Designing a minibinder against a DUF4286 domain-containing protein from Bacteroidota

Target sequence: MILYNVTVNVESGVLEDWLNWMKSHHIPEIMSTGCFEEYKILRLINEDPEAQGQTFAVQYYAKSMGLVNDYLQNHAPAIAQKHIQRYMNRCVSFRTVLEEI

Starting binder, 90 residues: QPLDERPWRPLGLLQLTVATKDEEHDIPQVAGDTGTKVKSKNPRLQRAINRFLRKFNEYSAELASGKIGTANEYIAKLGKPAAEILAAMQ

Co-folded model of the target and the binder:
Amino acid sequence: MILYNVTVNVESGVLEDWLNWMKSHHIPEIMSTGCFEEYKILRLINEDPEAQGQTFAVQYYAKSMGLVNDYLQNHAPAIAQKHIQRYMNRCVSFRTVLEEI
Amino acid sequence: QPLDERPWRPLGLLQLTVATKDEEHDIPQVAGDTGTKVKSKNPRLQRAINRFLRKFNEYSAELASGKIGTANEYIAKLGKPAAEILAAMQ
């Protein structure tokens, strides 16, 4: 099993819009590619009172690295651009990959 | 076992995306290599990105060695340096 993890720091001013868009449009679009078996969205509980936003982990589970590579080559450029365009200056995201031991 | 409780090995950073009006950074990384220099017109942003890349390597090694016990702990520890990037964009 491969964990494709997308961590997003979201500015507080767009948080509600971002959550709605993620649940109603972005996550469904990613899942519709057939590359992933399931997803989770987690909010990171943060002790830092100075944080100017909130952090979420959107976790996609794939059966193989080949499926993740298919997503990255054939789907991610168009799908990720939609998030970048919508939330420019409002979000930082990073994408990491983990393999089940 | 629940998926988030299973043992996980980090394979690498696929991308760090930082997008502002004046610049966009999409920083791909081959697993374990953070030698990529990032240049930004904003020195605070450049420092925050470079700190994130160093912390990414540090925490990836700690997950691989078992010093960090779970994938969710690893992901959570990377949240703070990523939040510092967002603060530097402001």

The site lay on the target's β-sheet. The binder paired its backbone with the target's C-terminal stretch, N89 to I101, and laid two helices over target V92, F94, T96 and L98. All structures and outcomes here were computed, not measured.

1. The binder edit W8V shrank a tryptophan that rested against target M1, I2, L3, Y61 and L98 to E100. Predicted binding hardly changed, and the start remained the running best. Valine reached only target L98 and E99, suggesting that the indole's wider contacts brought little net benefit.

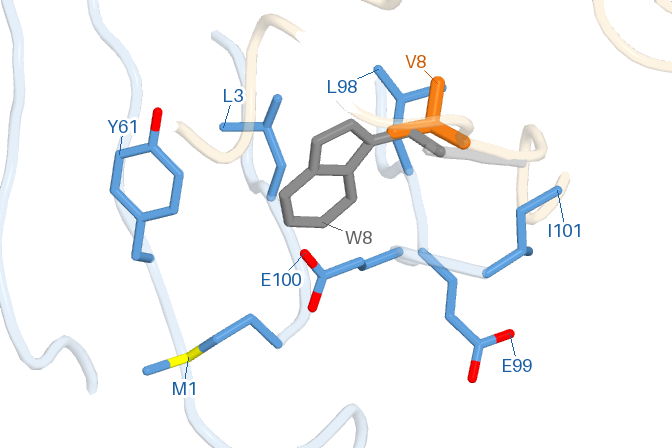
W8V near target L3, Y61 and L98, with the old side chain gray, the new one orange and target residues blue. These views use one predicted model apiece and draw its polar contacts as dashes; the text goes by what most predictions agree on, which may be fewer bonds.

2. W8Y put a phenol in place of the same indole. This was predicted to strengthen binding, and the candidate became the running best. Tyrosine kept target L3 and L98 to E100, while binder L3 and D4 gained packing against target M1 and K40, respectively. A narrower ring may have let the binder's N-terminus settle while still covering the patch.

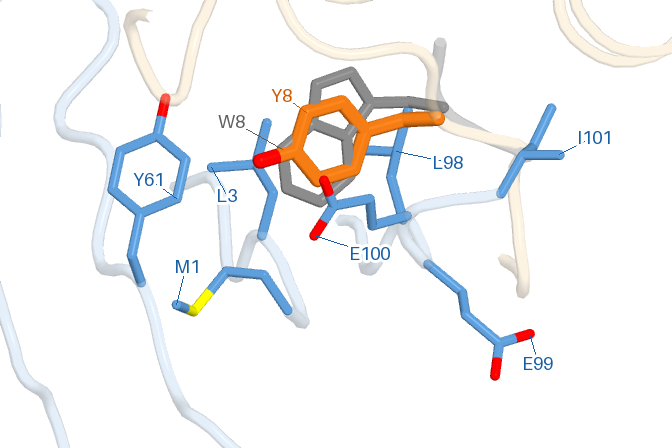
W8Y beside target L3, Y61 and L98 to E100.

3. R9N/T17L/N72Q altered R9, which had a backbone hydrogen bond and salt bridge to target E99; T17, which paired with target S93 and touched I84; and N72, which hydrogen-bonded to target Q59. The edits were predicted to weaken binding greatly. No reliable pose emerged, so losing the salt bridge was only one possible cause.

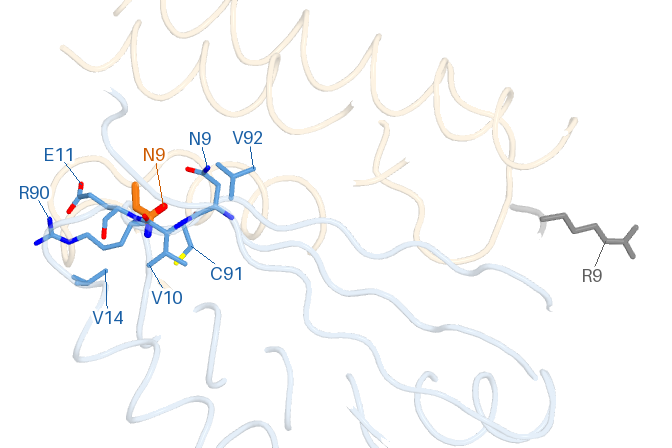
R9N, with the variant laid onto the earlier pose, near target N9, E11 and R90.

4. P28E/Q29H changed two residues in the binder's third strand, neither in stable contact with the target. The pair was predicted to strengthen binding greatly and was carried forward. Both stayed off the interface, but binder L13 and T17 gained hydrogen bonds to target T96 and R95, respectively, and binder G12 lost its bond to target V97. The effect was probably indirect, perhaps a resettling of the pairing strand, and neither edit could be credited alone.

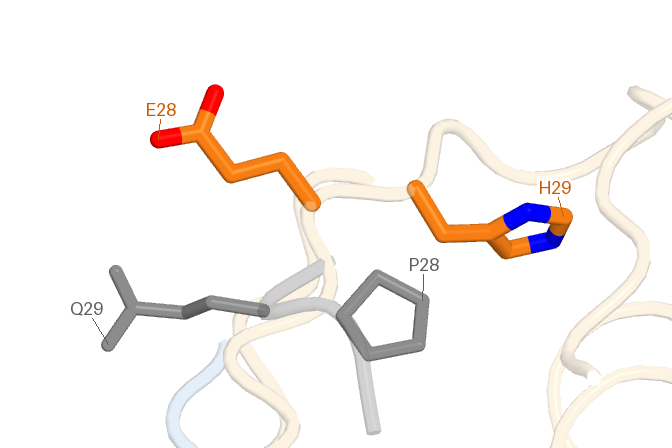
P28E/Q29H, with the old binder laid onto the new pose and no target residue close enough to draw.

5. L11G/A82I/L86A edited L11, which lay on target V97 and E99; A82, on target F94; and L86, on target N9, Q52, C91 and V92. Modelled binding stayed level with the running best. Glycine kept the backbone bond to target V97. Alanine lost target C91 and V92 while isoleucine added N9, V92 and S93, so the helix edits may have offset each other.

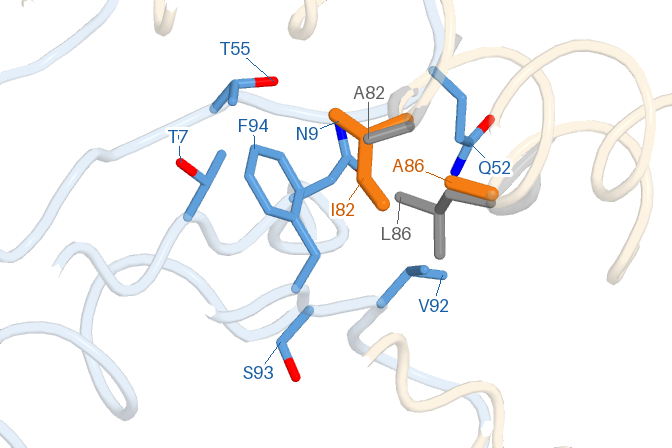
L86A and A82I near target N9, Q52, V92 and F94.

6. D4S/L63Y/L86F replaced an aspartate salt-bridged to target K40, a leucine that grazed target L98, and the leucine on target C91 and V92. Together they were predicted to strengthen binding, giving a new running best. Serine still touched target K40, tyrosine settled against L98, and phenylalanine spread across target E11, Q52, G53 and R90 to V92. Broader aromatic packing plausibly outweighed the lost salt bridge, though no edit was isolated.

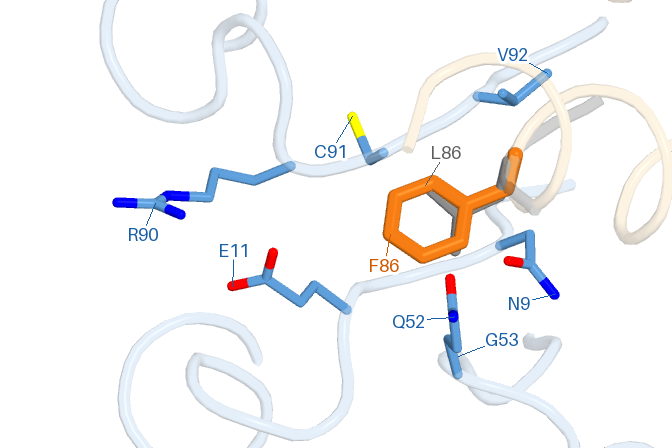
L86F among target E11, Q52, G53 and R90 to V92.

7. Y8W restored tryptophan where tyrosine now touched target L3, Y61 and L98 to E100. The reversal was predicted to weaken binding. The indole regained target M1 and I2, but binder S4, L13 and Y74 lost their contacts with target K40, T96 and L98, respectively. The larger ring seemed to cost the fit elsewhere.

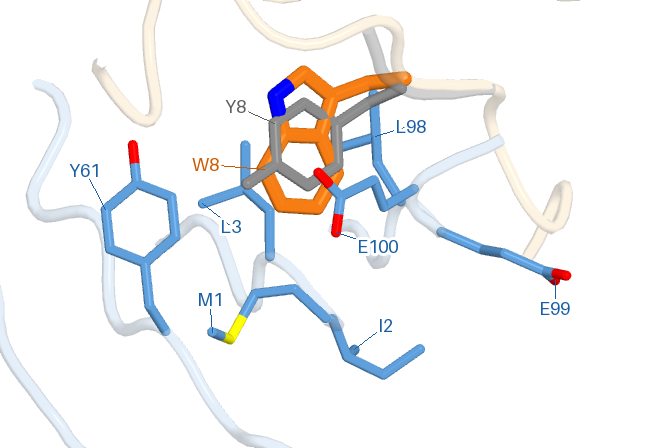
Y8W beside target M1, I2, L3 and Y61.

8. L14M/Y63Q exchanged residues lying against target F94 and L98, respectively. No clear change in binding was predicted. Methionine added target T96, while glutamine made no lasting contact. Either the effects cancelled or the ring at binder position 63 mattered little.

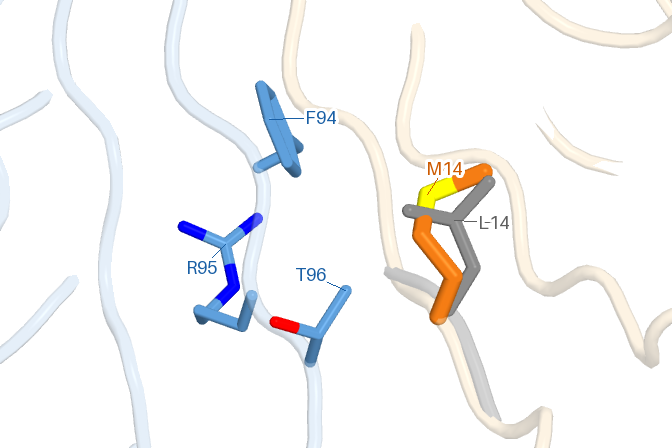
L14M beside target F94, R95 and T96.

9. P7V/L13W changed residues with backbone hydrogen bonds to target I101 and T96, respectively. Computed binding was about the same. Both bonds survived, and tryptophan added packing on target L72 and R95 to V97. Losses elsewhere, including binder T17's bond to target R95, may have balanced that gain.

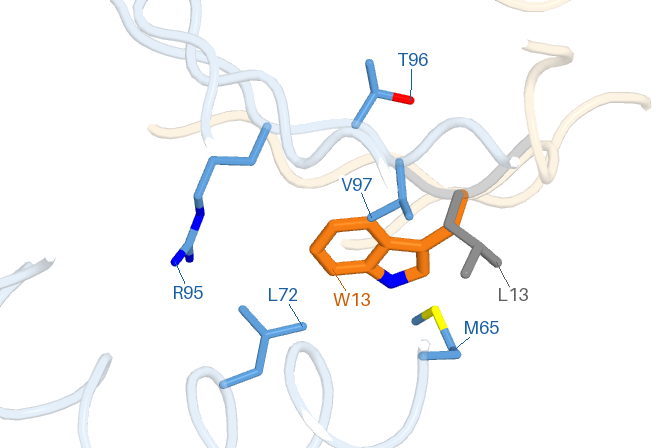
L13W near target L72 and R95 to V97.

10. R6E/A19Y/Q90R edited R6, salt-bridged to target E100; A19, backbone-paired with target N89; and Q90, resting on target Q52. The set was predicted to weaken binding. Tyrosine reached target I84 and arginine bridged to target E11, but glutamate left the interface, and binder L3 and S4 lost contacts. Repulsion from target E100 may have loosened the N-terminal loop.

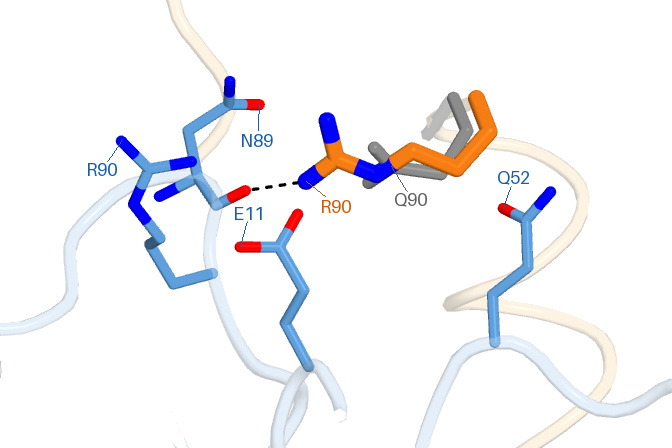
Q90R near target E11, Q52 and N89.

11. P7K/E24R/G79A replaced the proline on target I101, a glutamate skimming target I84, and a glycine just reaching target L44 and T55. This left predicted binding essentially unchanged. Lysine kept proline's contacts, arginine hydrogen-bonded to target Q81 and leaned on I84, and alanine met T55. These additions apparently offered little net gain.

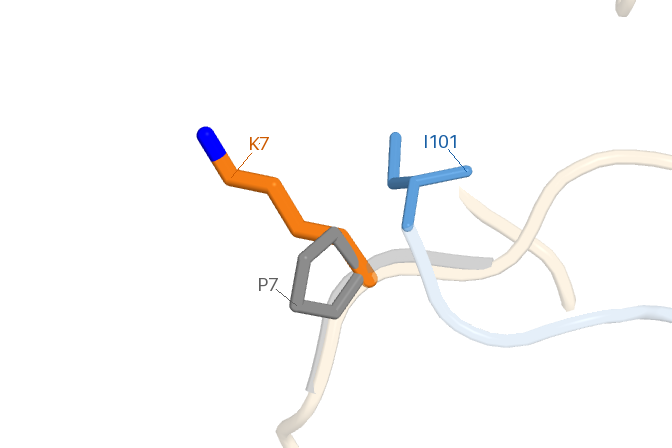
P7K beside target I101.

12. L13K put a charge on a residue whose contact was a backbone hydrogen bond to target T96. Binding was expected to stay much as it was. The bond persisted, as it had with tryptophan, suggesting that this position worked mainly through its backbone.

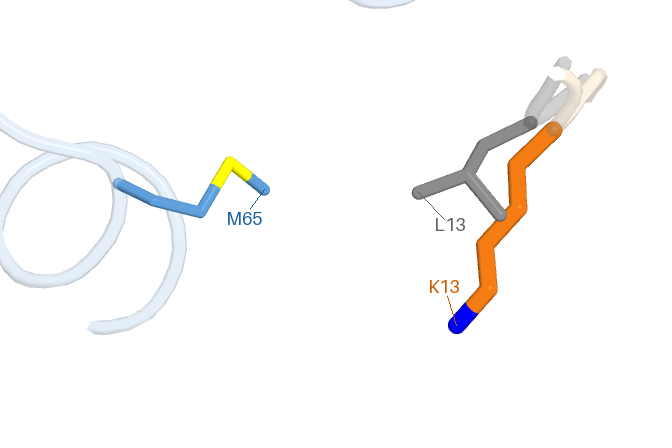
L13K near target M65.

13. R6E/P7M/Y63W altered the binder's partners for target E100, I101 and L98, respectively. These edits were predicted to weaken binding. Glutamate and tryptophan held no stable contacts, and methionine kept only its backbone bond. Binder L3 and S4 lost the same contacts as in candidate 10, pointing to the shared R6E, although it was never tried alone.

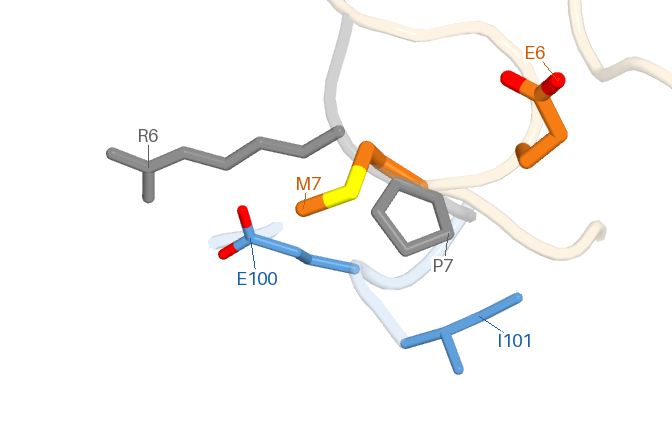
P7M and R6E beside target E100 and I101.

14. P7K/Q15W/N72Q changed residues hydrogen-bonded to target I101, R95 and Q59, respectively. In predicted binding, the candidate roughly matched the running best. Those bonds all held, and tryptophan added target L72 and V97. Since glutamine was tolerated here, R9N or T17L seemed the likelier source of trouble in candidate 3.

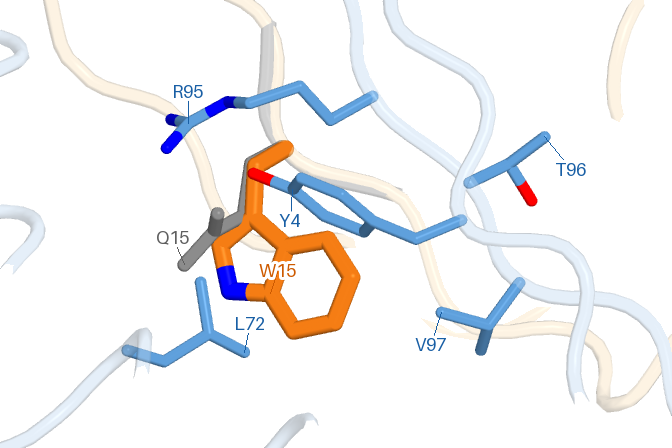
Q15W near target L72, R95 and V97.

15. T17V swapped a hydroxyl for a methyl in a residue that touched target I84, paired with S93 and hydrogen-bonded to R95. The edit had little effect on modelled binding. Of those contacts, valine lost only the bond to target R95, which therefore looked dispensable.

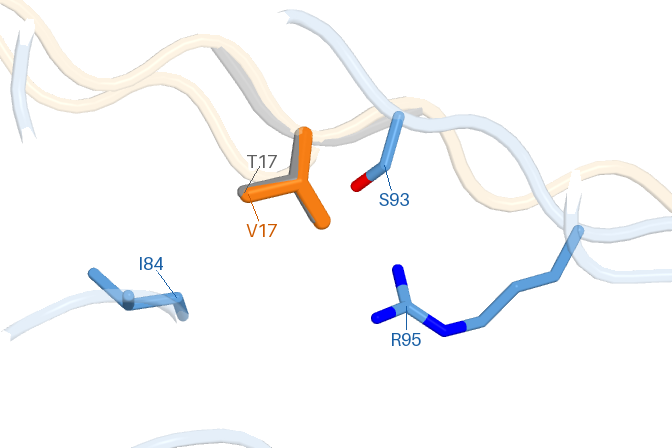
T17V among target I84, S93 and R95.

16. K21H replaced a loop lysine that only brushed target N89. It was predicted to weaken binding sharply. Histidine lay against target M88, while binder L13, Y63 and F86 lost contact with target T96, L98 and G53, respectively. The binder may have shifted as a whole, but the contacts did not explain so large a drop.

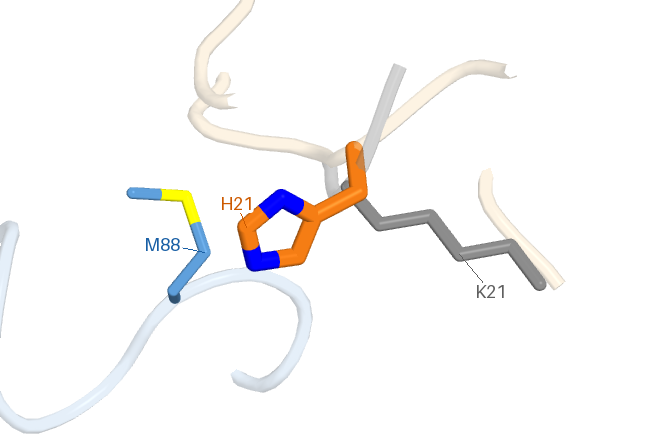
K21H beside target M88.

17. P7L/Y8E/T20Y edited the proline paired with target I101, the tyrosine on target L3, Y61 and L98 to E100, and a threonine grazing target M88 and N89. The combination was predicted to weaken binding severely. Leucine and glutamate both left the interface, as did binder L3, and the new tyrosine scarcely reached target N89. A carboxylate on a partly hydrophobic patch beside target E99 and E100 was a likely cause, though not an isolated one.

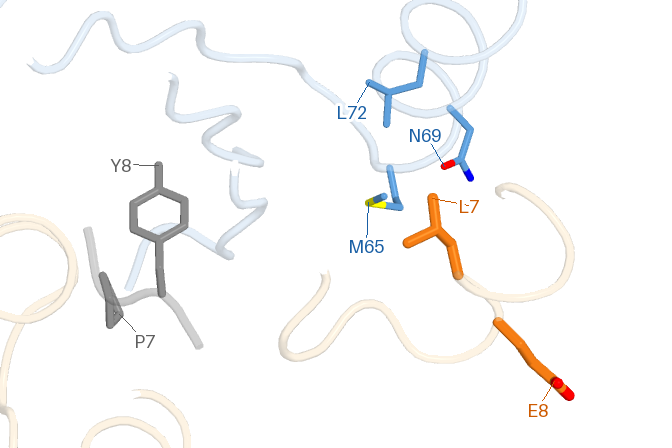
Y8E and P7L, with the old binder laid onto the new pose, near target M65, N69 and L72.

The overall best was candidate 6, carrying D4S/W8Y/P28E/Q29H/L63Y/L86F, and it was predicted to bind far more strongly than the start.

Final sequence: QPLSERPYRPLGLLQLTVATKDEEHDIEHVAGDTGTKVKSKNPRLQRAINRFLRKFNEYSAEYASGKIGTANEYIAKLGKPAAEIFAAMQ

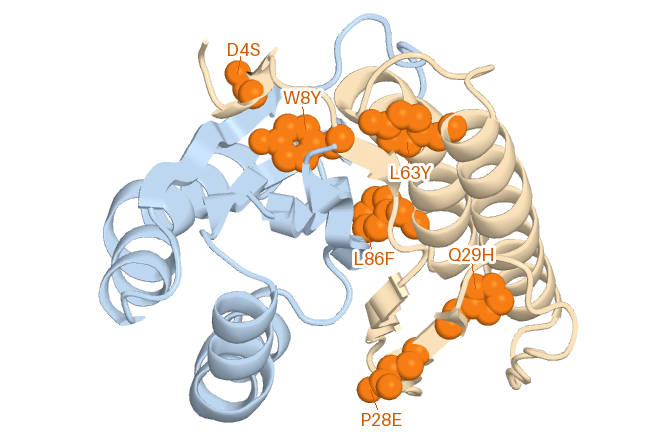
The final complex, with the target pale blue, the binder pale orange and side chains that differ from the start as orange spheres.

Against this target, the predictions favored backbone pairing from binder positions 7 to 19 along target I101 to N89. On the binder, they favored arginines at 6 and 9 facing target E100 and E99, and tyrosine over tryptophan or valine at 8. The best design covered target F94 with hydrophobic side chains, including binder L16, F52 and L78, and set an aromatic ring at 86 over target C91 and V92. Binder F86 and the off-interface E28 and H29 were supported only within grouped edits.

Binder position 13 accepted varied side chains, and 17 accepted either threonine or valine, while added bulk at 13 or 15 brought no evident gain. The predictions argued against histidine at 21 and, from grouped edits, against acidic residues at 6 or 8 and the combination R9N/T17L/N72Q.